# Designing a minibinder against an IrrE N-terminal-like protein

The target is an IrrE N-terminal-like domain-containing protein from *Desulfosporosinus metallidurans*.

Target sequence: MIKGRTNWTIAHELGHIILNHFIEFDIDNLNDEEHDILDREAEIFARELLMPREWVKSNCEHPLTISILAKLKNLFDVSWQAITYRLDELNIYSKDYVLSLHEARKIEKET

Starting binder: SPEERRERITPLFREFVANNMDTFAGAGFRSAEEIVAHFREVLQALVDDGRLDPELAEELIENAREIAEEYFQ

Every structure and binding outcome here comes from computation, and nothing has been measured.

## 1. Would F39K help or hurt predicted binding?

It hurts badly. Phe39, in the binder's second helix, rests against target Leu49, and with lysine there the complex can no longer be modelled reliably. A charged side chain probably suits this greasy spot poorly. The starting design remains the template, the best design so far.

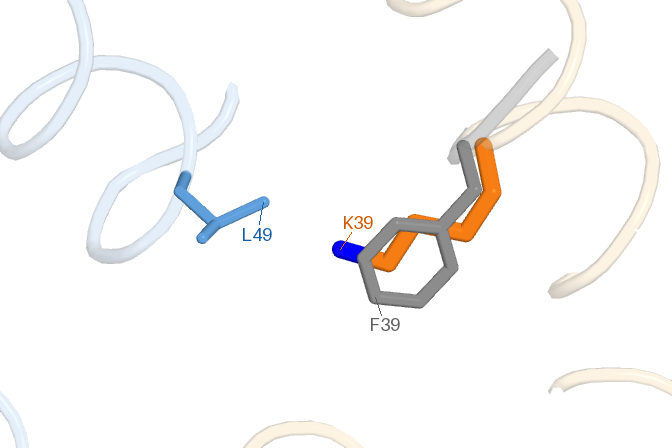
F39K beside target Leu49, with the old side chain gray, the new one orange and target residues blue. Each close-up shows one of several predicted models, with close polar atoms joined by dashes; some don't hold up in repeat predictions, and the text doesn't count them.

## 2. Is R5N a predicted gain, a loss or neutral?

A gain. In the binder's first helix, Arg5 hydrogen-bonds to target Asn20 and the backbone of target Ile17 and Ile18. Asparagine keeps the Asn20 and Ile17 bonds and adds contact with target Ile23, while binder Arg51 loses its backbone bond to target Leu19. With bonds lost overall, the contacts don't readily explain the improvement. This candidate becomes the template.

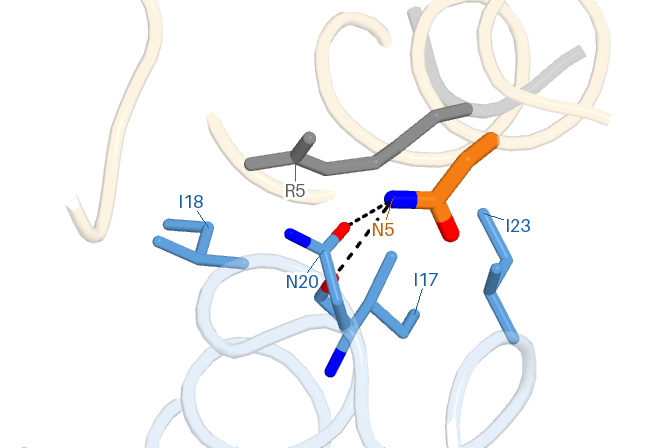
R5N with target Ile17, Ile18, Asn20 and Ile23.

## 3. Does F39L+R51I+L52M reduce predicted affinity?

No, it seems steady. Binder Leu39 only grazes target Leu49, and in the loop after the second helix, Ile51 gives up arginine's salt bridge to target Glu41. Neighbouring Met52 reaches target Ile18, which may compensate. The template stays.

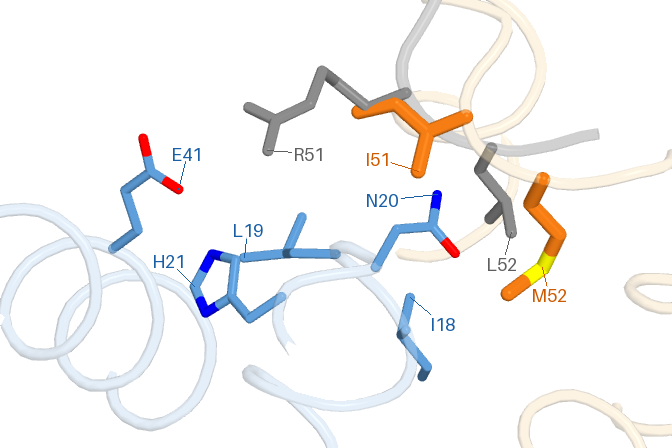
R51I and L52M near target Ile18, Leu19 and Glu41.

## 4. Is the predicted effect of N5L+L12I+N20Q+H38M positive, negative or null?

Strongly negative, with no trustworthy binding mode. In the template, binder Asn5 and His38 hydrogen-bond to the target's backbone, which leucine and methionine side chains cannot do. The other substitutions alter the binder's Leu12, lying against target Ile10, Glu13 and Leu14, and its Asn20, bonded to target Asn7. None can be blamed alone, and all are dropped.

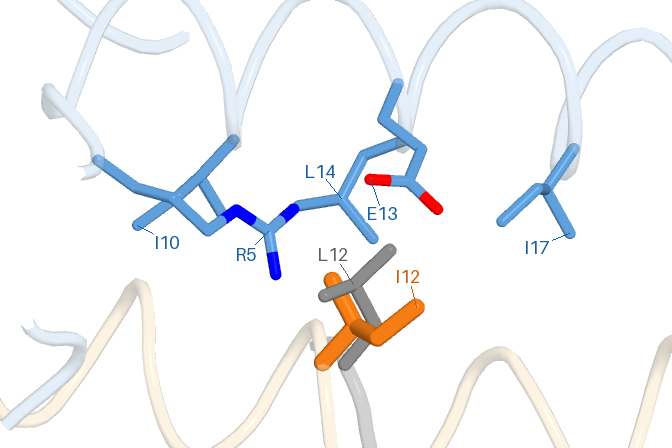
L12I among target Ile10, Glu13 and Leu14.

## 5. Would R8K+E15D+F16I+L60F help or hurt the modelled interaction?

It hurts. On the binder's first helix, Lys8 loses hold of target Ile17, Asp15 loses the salt bridge to target Arg5, and Ile16 no longer reaches target Leu14. Shorter side chains seem to loosen this face, and binder Asn5 also loses its hydrogen bonds. Phe60, in the third helix, gains target Ile18, but the candidate is set aside.

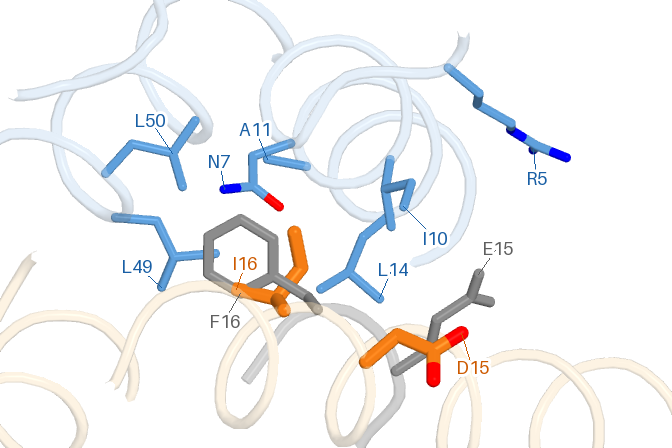
F16I and E15D near target Arg5, Ile10, Ala11, Leu14, Leu49 and Leu50.

## 6. Does F29W count as a gain, a loss or neutral for predicted binding?

A loss. In the loop between the binder's first two helices, either ring sits against target Pro52 and Trp55. The larger one finds no new partner, and binder Glu15 loses its salt bridge to target Arg5, perhaps because the extra bulk shifts the binder. Phe29 stays.

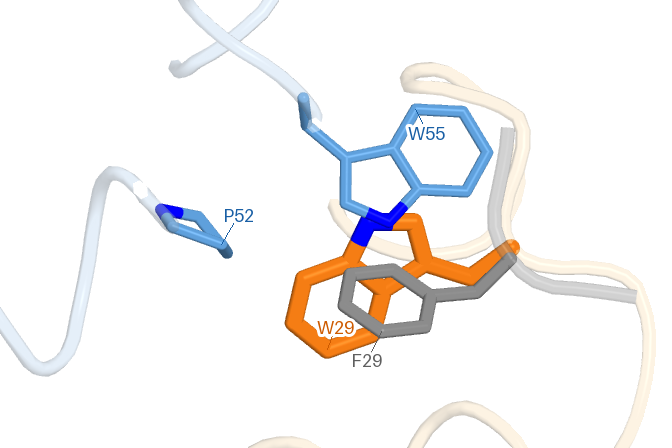
F29W against target Pro52 and Trp55.

## 7. Does E15S+L46M+L52A lower the expected affinity?

Yes, it seems to. Binder Ser15 loses both the salt bridge to target Arg5 and contact with target Ile10, and binder Asn5 loses its hydrogen bonds. Those losses are plausible causes, since the binder's Met46 still meets target Leu19 and Phe45, and its Ala52 skims target Ile18 as leucine does. The template is unchanged.

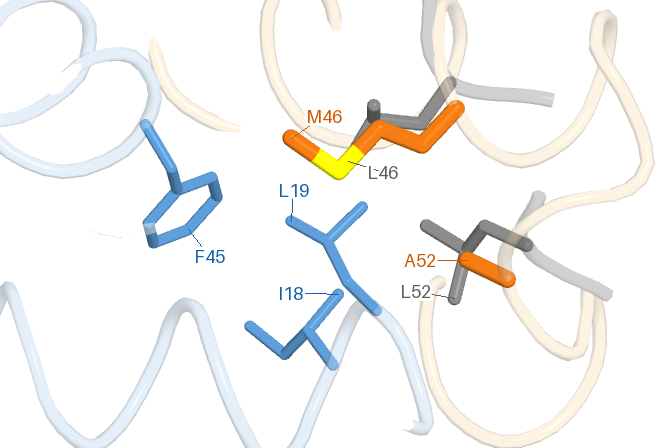
L46M and L52A near target Ile18, Leu19 and Phe45.

## 8. Is F16Y's effect on predicted affinity positive, negative or null?

Sharply negative. Binder Phe16 nestles among target Ile10, Ala11, Leu14, Leu49 and Leu50, and adding one hydroxyl leaves no dependable model of the complex. This nonpolar pocket probably offers that group neither room nor a hydrogen-bond partner. Phe16 stays.

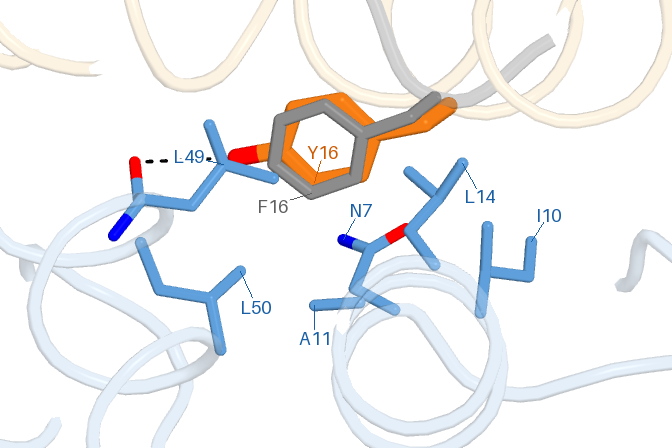
F16Y among target Asn7, Ile10, Ala11, Leu14, Leu49 and Leu50.

## 9. Would N5R+T23A+F24L help or hurt predicted binding?

It hurts considerably. Binder Arg5 keeps asparagine's hydrogen bonds, but at the other end of the first helix, Ala23 loses threonine's contact with target Phe76. Binder Leu24 also loses phenylalanine's light touch on target Leu49, Leu50 and Pro52. Thinner packing may add to the cost of undoing R5N, and the template stands.

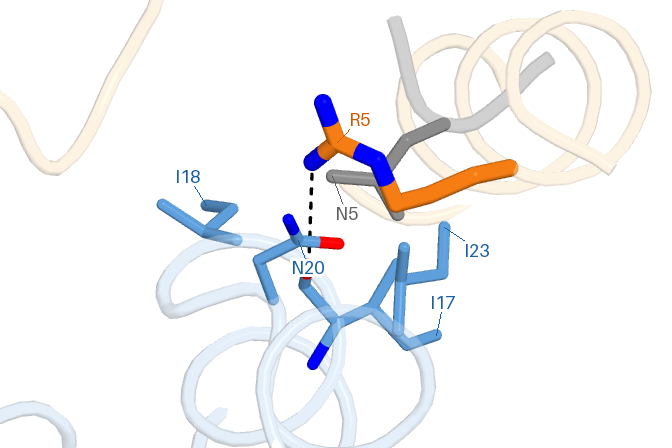
N5R with target Ile17, Ile18, Asn20 and Ile23.

## 10. Is I9V+F24L+F29Y+E41D a computed gain, a loss or neutral?

A loss. The binder's Val9 keeps target Ile17 and Ile18, and its Tyr29 keeps target Pro52 and Trp55. However, its Leu24 makes no lasting contact, its shorter Asp41 drops the salt bridge to target Arg53, and its Ala27 loses a backbone bond to target Asn59. Any of these could contribute, and nothing is carried forward.

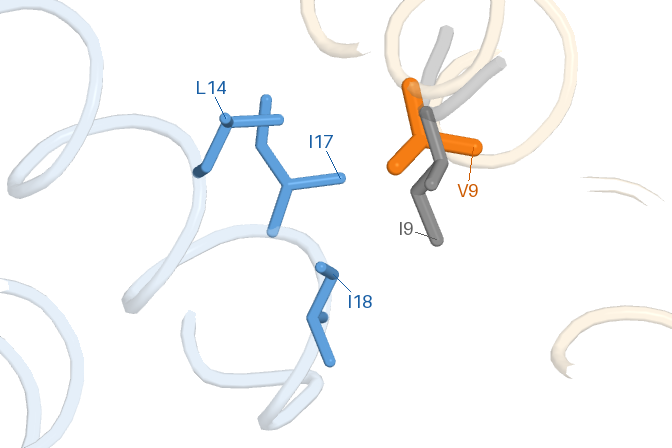
I9V near target Leu14, Ile17 and Ile18.

## 11. Does P2T+E15Y+F24L weaken predicted binding?

No, it seems to hold steady. Binder Tyr15 trades the salt bridge for contact with target Ile2 while keeping target Ile10, and binder Thr2 settles against target Ile23. Binder Leu24 again makes no lasting contact, so F24L is tolerable in this company. The template stays.

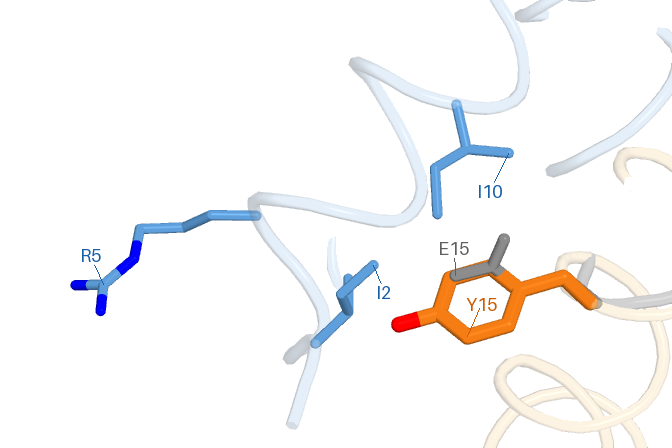
E15Y with target Ile2, Arg5 and Ile10.

## 12. Is the modelled effect of S1M positive, negative or null?

Null. The binder's first residue only brushes target Ile23, whether serine or methionine. Binder Asn5 loses its hydrogen bonds at no evident cost, which weakens the case that they explain candidates 5 and 7. Ser1 stays.

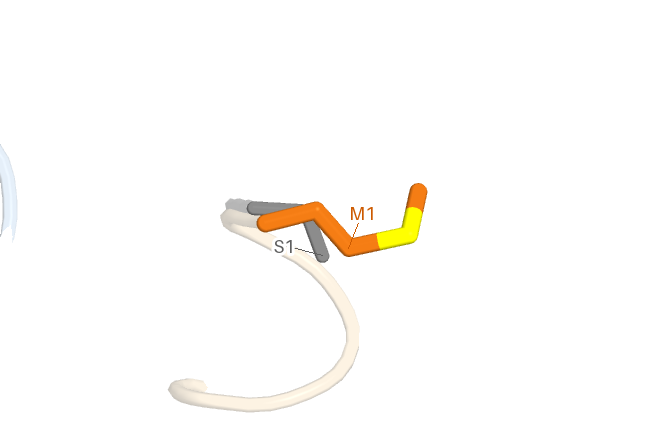
S1M, with no target residue close enough to be drawn.

## 13. Would N5R+N20Q+A27V help or hurt the predicted interaction?

It helps. Binder Val27, at the end of the first helix, adds target Trp55 to alanine's contacts with target Leu75 and Phe76, plausibly filling that hydrophobic patch better. Binder Gln20 keeps the bond to target Asn7, which binder Phe16 now also engages, and binder Arg5 regains the backbone of target Ile18. Arginine's earlier disadvantage may depend on context or be outweighed here. All three substitutions enter the template.

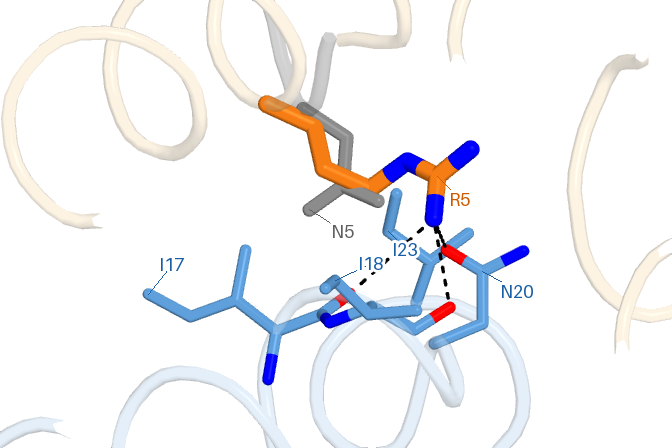
N5R beside target Ile17, Ile18, Asn20 and Ile23.

## 14. Is E15Y+F16L+Q20M+F39V a gain, a loss or neutral for expected binding?

Neutral. The binder's Leu16 withdraws from target Leu49 and Leu50, but its Met20, one turn along, covers both while giving up the bond to target Asn7. This handover may explain why the candidate holds up even though binder Tyr15 lacks the salt bridge and binder Val39 loses target Leu49. The template is kept.

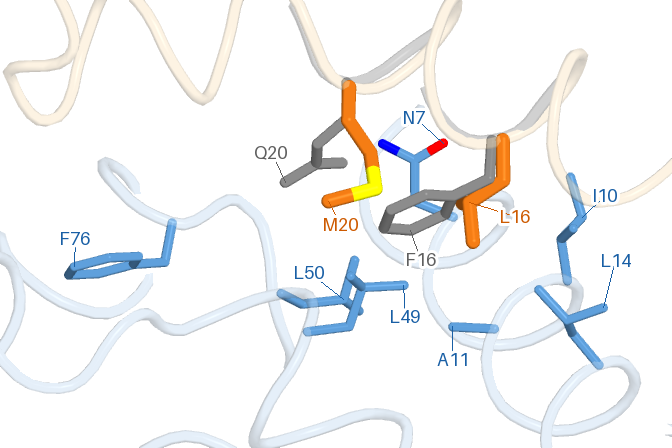
F16L and Q20M near target Asn7, Ile10, Ala11, Leu49 and Leu50.

## 15. Does I9V+F13L+T23I+L46P reduce computed affinity?

No, it seems to increase. Binder Ile23 keeps target Phe76 and adds target Asp77. Binder Pro46 exchanges target Phe45 for Ile18 while holding Leu19. Proline often disrupts helices, but here it may let the second helix settle differently: binder Leu43 now meets target Ile18 and Phe45, and binder Leu60 also reaches that isoleucine. The binder's Val9 keeps its partners, while its Leu13 only skims target Leu14. The four share the credit and form the new template.

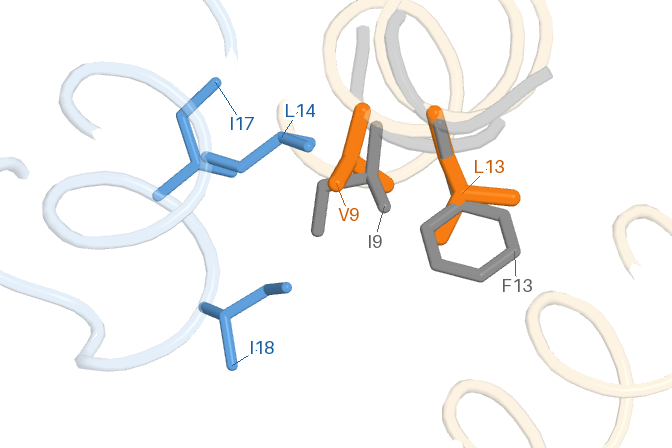
I9V and F13L near target Leu14, Ile17 and Ile18.

## 16. Is the predicted effect of R5M+G28I+E34I+L52M positive, negative or null?

Strongly negative, despite new nonpolar contacts. The binder's Ile28 and Ile34 both reach target Trp55, and its Met52 meets target Ile18. But its Met5 cannot make arginine's bonds to the backbone of target Ile17 and Ile18, and its Val27 loses the backbone bond to target Asn59, possibly because replacing the adjacent glycine strains the loop. The template is retained.

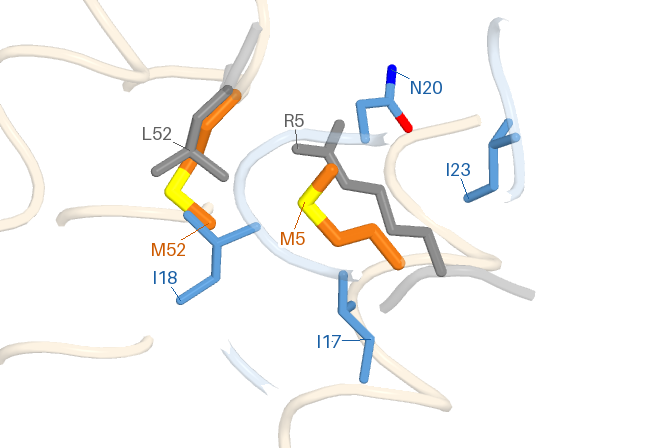
R5M and L52M near target Ile17, Ile18, Asn20 and Ile23.

## What this target wants from a binder

Candidate 15 is the best design, with a confidently modelled interface and far better predicted binding than the start. It carries I9V+F13L+N20Q+T23I+A27V+L46P.

Final binder: SPEERRERVTPLLREFVANQMDIFAGVGFRSAEEIVAHFREVLQAPVDDGRLDPELAEELIENAREIAEEYFQ

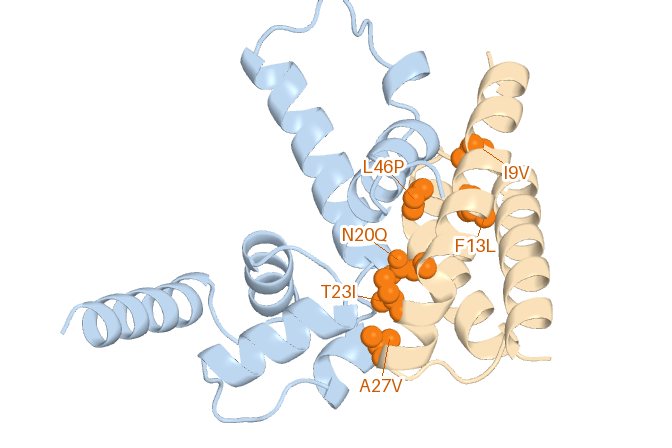
The final complex, with the target pale blue, the binder pale orange and side chains that differ from the start as orange spheres.

The predictions favor a hydrophobic core built around binder Phe16, in the pocket between target Ile10, Leu14, Leu49 and Leu50. Leucine there is tolerated in a candidate that also supplies Met20. The binder's Ile23, Val27 and Phe29 cover target Phe76, Leu75, Trp55 and Pro52. Its Val9, Leu43, Pro46 and Leu60 gather around target Ile18, and position 39 should stay nonpolar beside target Leu49.

Around that core, the predictions favor hydrogen-bond donors: arginine or asparagine at binder position 5 and His38 for the target's backbone, and an amide at binder position 20 for target Asn7. Binder position 15 fares best with a side chain that reaches target Ile10, such as glutamate or tyrosine.

The clearest things to avoid in the binder are Lys39, Tyr16 and Trp29, each of which lowers predicted binding on its own. Nonpolar residues at position 5, short ones at 15, Ala23 and Ile28 also deserve caution, though they are tested only in combinations.